# Fitting a minibinder to a PAS domain protein

How can a small helical protein cover a surface where oily side chains lie beside charged ones? That is the problem posed by this site on a PAS domain-containing protein from Alphaproteobacteria, which mixes leucines, isoleucines, alanines and glycines with glutamates.

Target sequence: MFHKSIFSGVTEAQRLLITHWYQCRTPDGLVPRDAIDPGTVRSTLASLSVVEINEAGEGRFRIAGSRLRDIFGQDVRGRPVAEIAGAHGEGYALGLLSAIERGVPVGGVMETGSRLHAWLRLPLADDYGQLTQVMCHDELVSHRRQLLPTDTEAQPTRTSAPRFAA

Starting binder, 86 residues: MSEEQKKKYKEALETLKKKKEEFMEKLSKENDPKSKRKLRALKLQSAMLISAIKSALKNGEDSNPQLLKILEKYLKSFDKAIKKFA

Folding the sequences together gives this model.
Amino acid sequence: MFHKSIFSGVTEAQRLLITHWYQCRTPDGLVPRDAIDPGTVRSTLASLSVVEINEAGEGRFRIAGSRLRDIFGQDVRGRPVAEIAGAHGEGYALGLLSAIERGVPVGGVMETGSRLHAWLRLPLADDYGQLTQVMCHDELVSHRRQLLPTDTEAQPTRTSAPRFAA
Amino acid sequence: MSEEQKKKYKEALETLKKKKEEFMEKLSKENDPKSKRKLRALKLQSAMLISAIKSALKNGEDSNPQLLKILEKYLKSFDKAIKKFA
Repeated sequence: MFHKSIFSGVTEAQRLLITHWYQCRTPDGLVPRDAIDPGTVRSTLASLSVVEINEAGEGRFRIAGSRLRDIFGQDVRGRPVAEIAGAHGEGYALGLLSAIERGVPVGGVMETGSRLHAWLRLPLADDYGQLTQVMCHDELVSHRRQLLPTDTEAQPTRTSAPRFAA
Repeated sequence: MSEEQKKKYKEALETLKKKKEEFMEKLSKENDPKSKRKLRALKLQSAMLISAIKSALKNGEDSNPQLLKILEKYLKSFDKAIKKFA
């Protein structure tokens, strides 16, 4: 993401998702959608979504938690990403692009009114090994101190941190 | 959205359509599985940018102001990628 994100902080839910994503990673560096265990990430589901990208490059929400309405002002379930109005929808689409292009978790924090919007995009592979789905998490927080450093990893033996996904 | 920005978006759209066609053409002639995967990814990325530009033109004054800078970055990246498959 390339809005005015100025740091690599994540929420507790996002740290859990990043840890789980890396635990599901195959030797090829891909995370198949089916490898994600809903039980392991159950606490994140209200703010979680999954977007599929078609051949025309258009994103559509296939799964969307109830709290996404708080961020986008509408129920997005089953809808095209392009139907999210204004800068929000475009920013969301650019985050999807960044995740697809880099093949690793990407994220950022954007100011929205008096709150901070912490967003996370996690690329998922289809059955053919192509990155055509993105698992997304979006949470509003009131203060930057509610955000964790991206260097805070769940696994000490991991060789990469999500924050460097530039 | 200013007329200057609108012009830049329309020019980027035409450039991306050409890049997407180039990736599709190279993909049809490519036999190496690794190269094919890379070309499919580039084709998809160009398609996603085309979709984003169309959305920005539709949104007008409500469009994301950072999109133009992002477009410039990706266009440079695509130019580099095309040379590797020449």

All structures and outcomes here are computed, so they are plausible predictions that no measurement has confirmed.

The binder approaches mainly with helices 2 and 3, facing the target helix that carries E90, L94, L97 and E101, along with nearby strands and loops. Each candidate makes one replacement in the incumbent, the best design so far, and is compared with it.

## 1. M48K

What happens when lysine replaces M48 in binder helix 2?

Result: M48K is expected to reduce affinity greatly. The methionine lies against target I53, G57, L96, L97 and I100, whereas the lysine candidate cannot be placed reliably. Burying a charge in this hydrophobic patch is probably too costly.

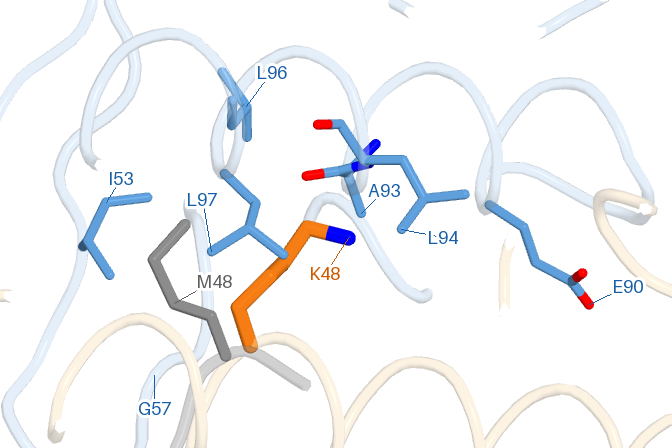
M48K laid onto the earlier design's pose, with the old side chain gray, the new one orange, and target residues including I53, L96 and L97 blue. In every panel, a dashed line is a polar contact in that particular model; only those that persist from model to model count as bonds in the text.

## 2. L67R

How does arginine fare at position 67 in helix 3?

Result: With L67R, predicted binding falls sharply. Arginine forms a salt bridge with target E90 but gives up leucine's contact with L94. Binder N64 also loses its backbone hydrogen bond to E90, and Q45 leaves target E101. The ion pair apparently cannot repay these losses.

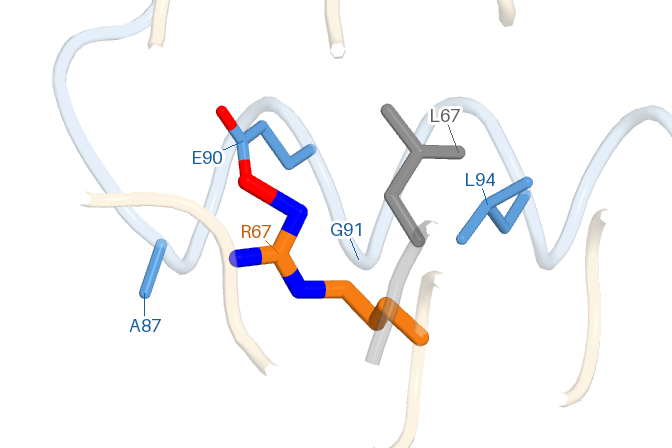
L67R with target A87, E90, G91 and L94.

## 3. R37Y

What does tyrosine do at position 37 in helix 2?

Result: R37Y leaves predicted binding essentially unchanged. Arginine only grazes target G129, while tyrosine hydrogen-bonds to its backbone and rests on Q130. These added loop contacts seem to be worth little.

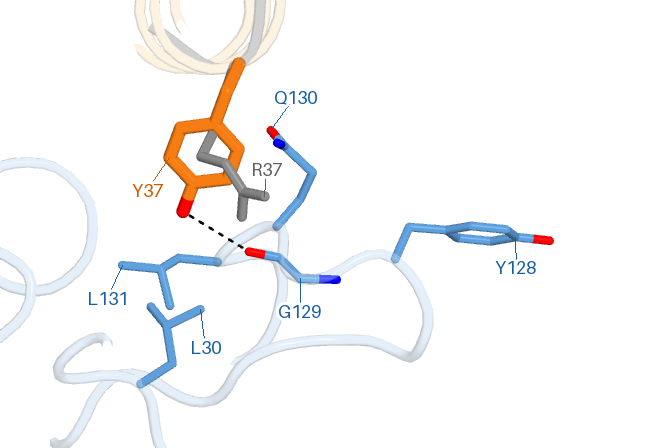
R37Y with target Y128, G129 and Q130.

## 4. Q45Y

What follows from a tyrosine at position 45 in helix 2?

Result: Q45Y is expected to reduce affinity substantially. Tyrosine keeps glutamine's contacts with target L97 and E101 and reaches P162 and F164, the latter now also touched by binder A41. However, the binder shifts and its Y74 no longer rests on E101, suggesting that the ring disrupts the existing fit.

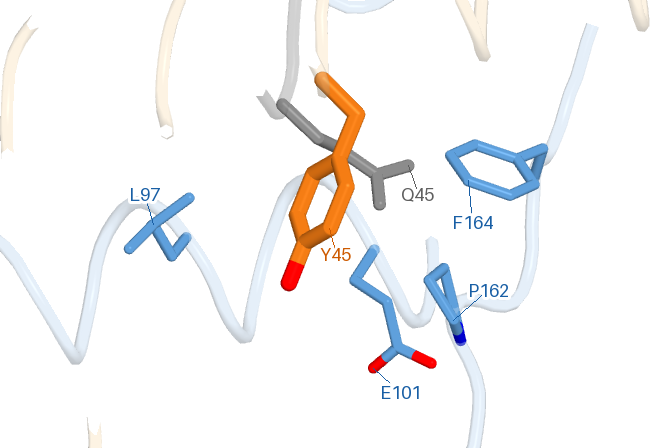
Q45Y with target L97, E101, P162 and F164.

## 5. R40K

Does it matter which basic residue occupies position 40 in helix 2?

Result: Predicted binding is about the same with R40K. Both long, positively charged side chains lie against target Q130.

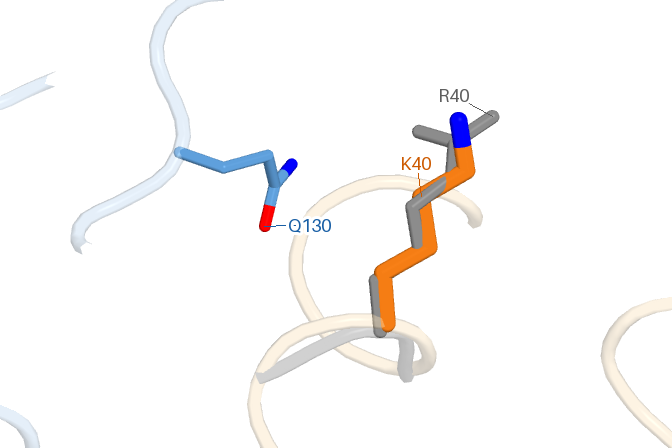
R40K with target Q130.

## 6. S55M

What is the effect of methionine at position 55 in helix 2?

Result: S55M is expected to enhance affinity, and this candidate becomes the incumbent. Serine scarcely reaches target A82 and E90, but methionine settles against both and against G89. Its flexible, nonpolar chain probably fills space left open beside the small alanine and glycine.

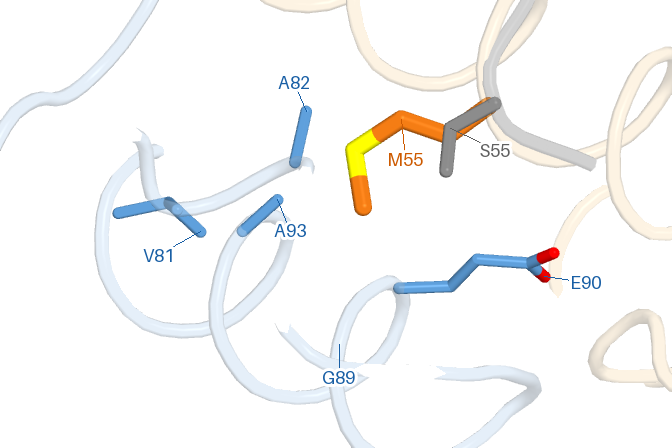
S55M with target A82, G89 and E90.

## 7. M48Q

How does glutamine compare with methionine at position 48?

Result: Predicted binding is reduced by M48Q. Glutamine still touches target L97 and I100 but loses I53, G57 and L96. It is close to methionine in length, so the likely problem is a polar amide in oily surroundings.

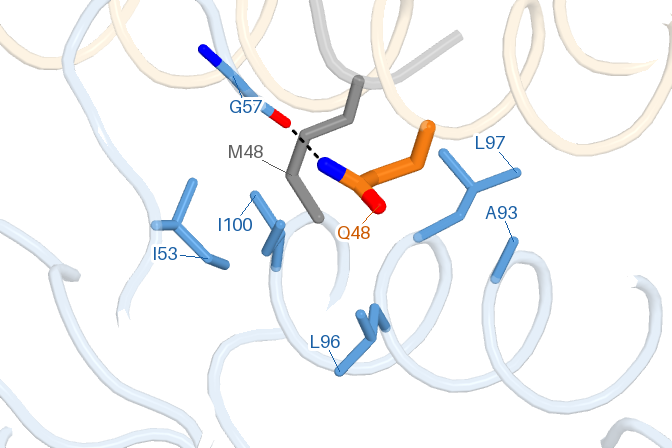
M48Q with target I53, G57, L96, L97 and I100.

## 8. Q66A

What happens when Q66 in helix 3 is trimmed to alanine?

Result: Q66A makes no appreciable difference to predicted binding. Neither side chain keeps a consistent contact with the target, so there is little at the interface to lose.

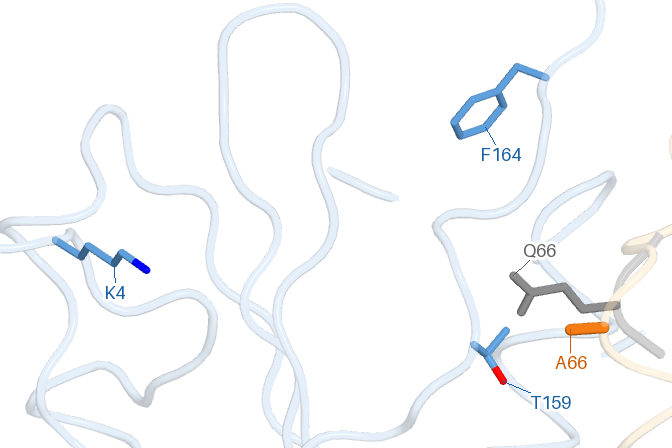
Q66A with target K4, T159 and F164.

## 9. Y74W

How does tryptophan perform at position 74 in helix 3?

Result: With Y74W, predicted binding holds level. Like tyrosine, tryptophan covers target L97 and E101. It also reaches A161, and binder N64 picks up F164, without evident benefit. Either aromatic ring appears to serve.

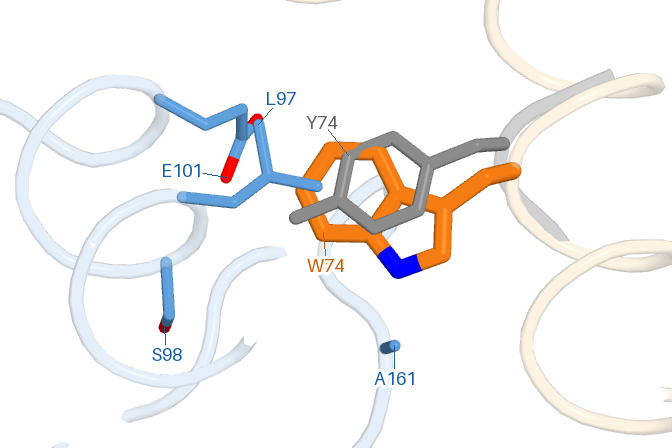
Y74W with target L97, E101 and A161.

## 10. M48V

What does the shorter valine do at position 48?

Result: M48V leaves expected affinity about where it was. Valine retains target I53, G57 and L97 while releasing L96 and I100. Binder L44 trades I53 for I100, which Q45 also touches, so neighbors may compensate. Set beside lysine and glutamine, valine suggests that nonpolar character matters more here than length.

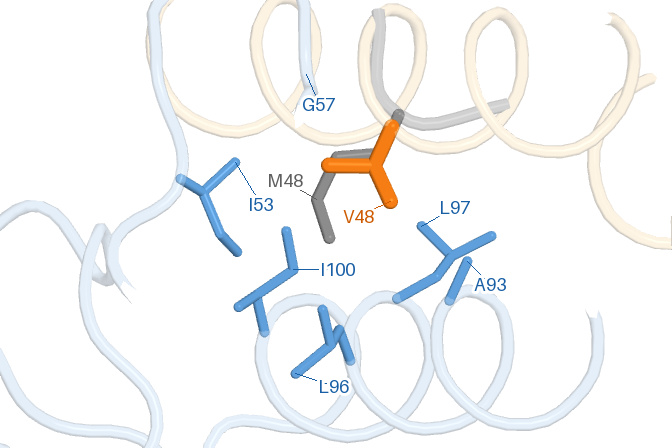
M48V with target I53, G57, L96, L97 and I100.

## 11. L67F

What comes of exchanging binder L67 for phenylalanine?

Result: L67F is expected to reduce affinity. The ring keeps target L94 and adds E90, but the binder moves. New contacts form, including binder K20 with the backbone of target E55, binder M55 with A93, and Y74 with L94. Meanwhile, binder Q45 leaves L97, Y74 leaves E101, and N59 loses a hydrogen bond to the target's G86 backbone. The ring is probably too bulky for the original arrangement.

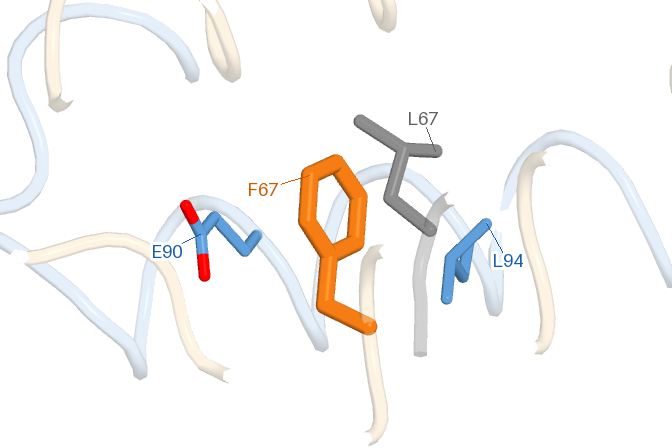
L67F with target E90 and L94.

## 12. Q45K

How does lysine behave at position 45, beside target E101?

Result: Predicted binding is reduced with Q45K. Lysine touches E101 without a salt bridge and loses glutamine's contact with L97. Binder M55 also parts from E90, although L67 gains target A87, E90 and G91. As with tyrosine, the replacement seems to unsettle a fit that glutamine supports.

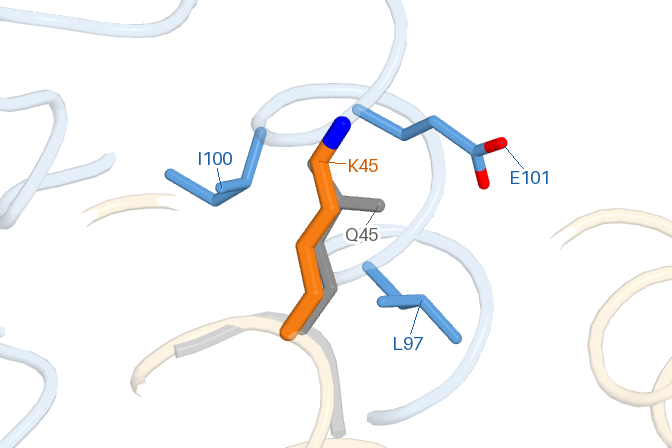
Q45K with target L97, I100 and E101.

## 13. M55Y

What changes when tyrosine takes the place of binder M55?

Result: M55Y brings a large drop in predicted binding. Tyrosine keeps target A82 and hydrogen-bonds to the I84 backbone, but loses G89 and E90. The binder is displaced, and its N59 loses the hydrogen bond to G86. A space that accepts flexible methionine apparently cannot hold a rigid ring in the same way.

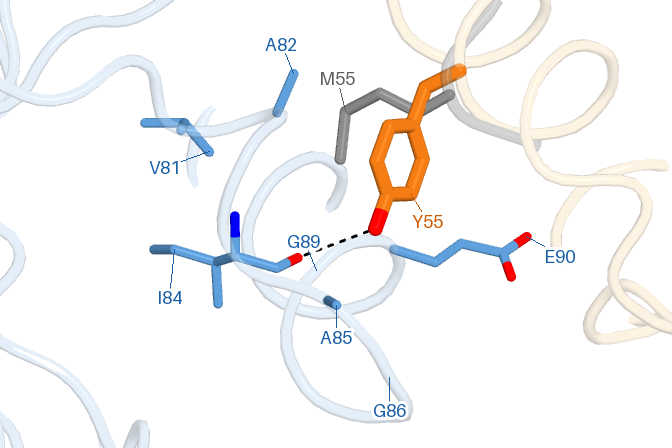
M55Y with target A82, I84, G86, G89 and E90.

## 14. R40S

What happens when binder R40 shrinks to serine?

Result: Expected affinity is little affected by R40S. Serine only brushes target Q130, which implies that arginine's fuller contact contributes little.

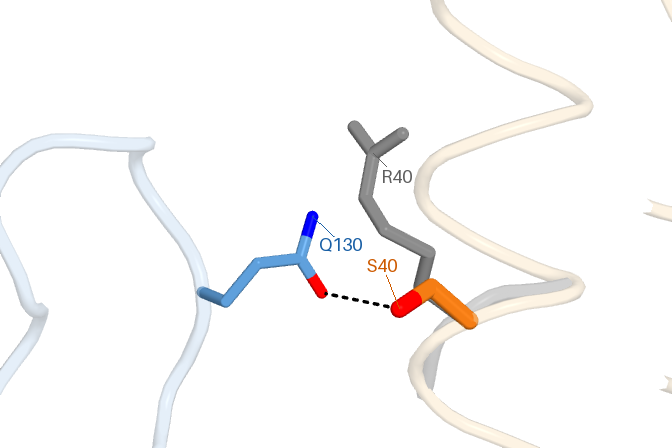
R40S with target Q130.

## 15. R40L

How does a hydrophobic side chain fare at position 40?

Result: R40L also leaves predicted binding unchanged. Leucine rests on target Q130 as arginine does. Basic, small polar and nonpolar residues all seem acceptable here.

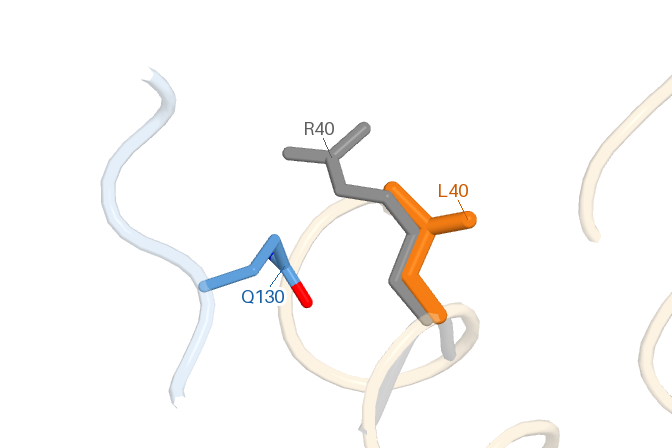
R40L with target Q130.

## 16. L49I

Does moving the branch point matter at position 49 in helix 2?

Result: L49I is expected to reduce affinity. Both isomers touch target L97, so that contact alone does not explain the outcome. Binder Q45 loses L97 and M55 loses E90, while L67 gains E90 and G91 and L71 gains L94. Branching nearer the backbone may alter how the binder's helices sit together.

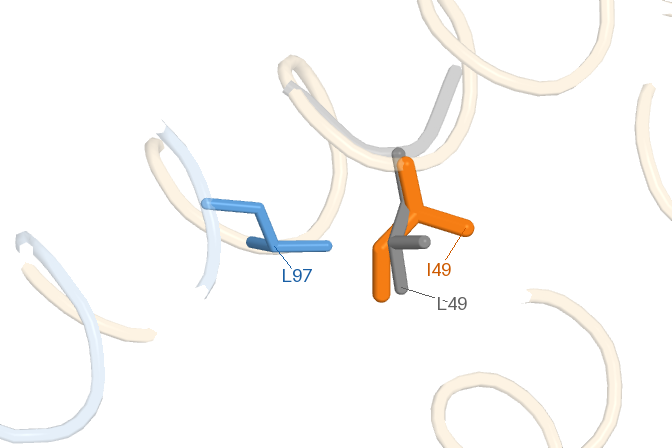
L49I with target L97.

## 17. A52I

What does isoleucine do at position 52 in helix 2?

Result: Predicted binding is improved by A52I, making this candidate the incumbent. Alanine has no lasting target contact, whereas isoleucine reaches A93, L94 and L97. It probably fills a hydrophobic gap between binder M48 and M55, one helical turn from each.

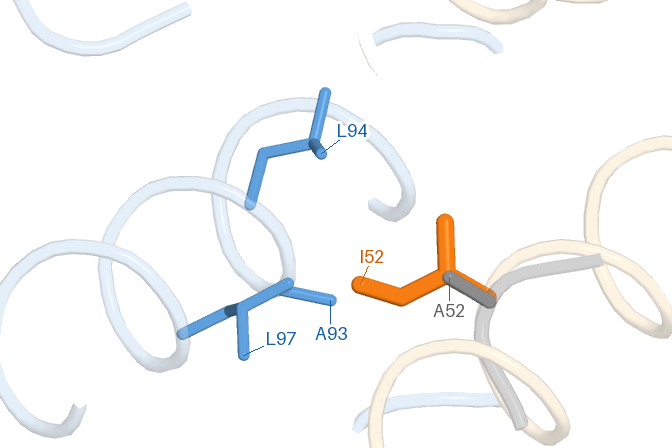
A52I with target A93, L94 and L97.

## The final design

The best design overall carries S55M/A52I. Its predicted binding is improved over the start, and its interface is modelled with confidence.

Final sequence: MSEEQKKKYKEALETLKKKKEEFMEKLSKENDPKSKRKLRALKLQSAMLISIIKMALKNGEDSNPQLLKILEKYLKSFDKAIKKFA

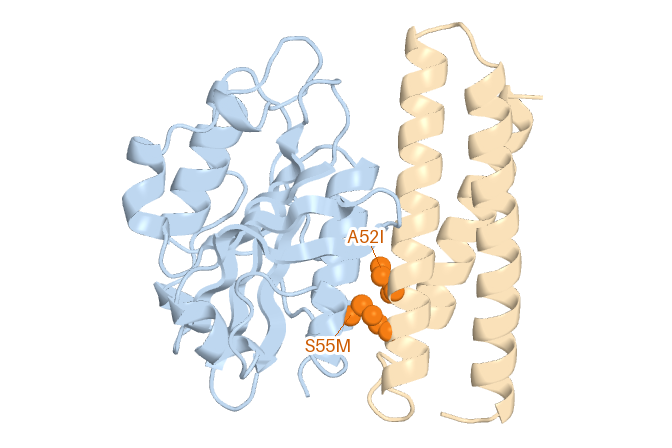
The whole final complex, with the target pale blue, the binder pale orange, and the side chains that differ from the start as orange spheres.

## What this target wants from a binder

The predictions favor a nonpolar stripe along binder helix 2. Position 48 takes methionine or valine against the patch around target I53 and L97. Position 49 prefers leucine to isoleucine, position 52 prefers isoleucine to alanine, and position 55 suits methionine beside target A82, G89 and E90. On helix 3, leucine is favored at 67, joining I70 on target L94, and either tyrosine or tryptophan serves at 74.

Polar residues border this core. Glutamine is favored at binder position 45, spanning target L97 and E101. Binder N59, D62, S63 and N64 hydrogen-bond with target G86, A87 and E90, though replacements there are untested. Binder positions 37, 40 and 66 tolerate every replacement tried.

The predictions argue against lysine or glutamine at 48, lysine at 45, arginine at 67, and aromatic rings at 45, 55 or 67. They favor filling gaps with nonpolar side chains that preserve the surrounding fit, over adding a salt bridge or hydrogen bond at its expense.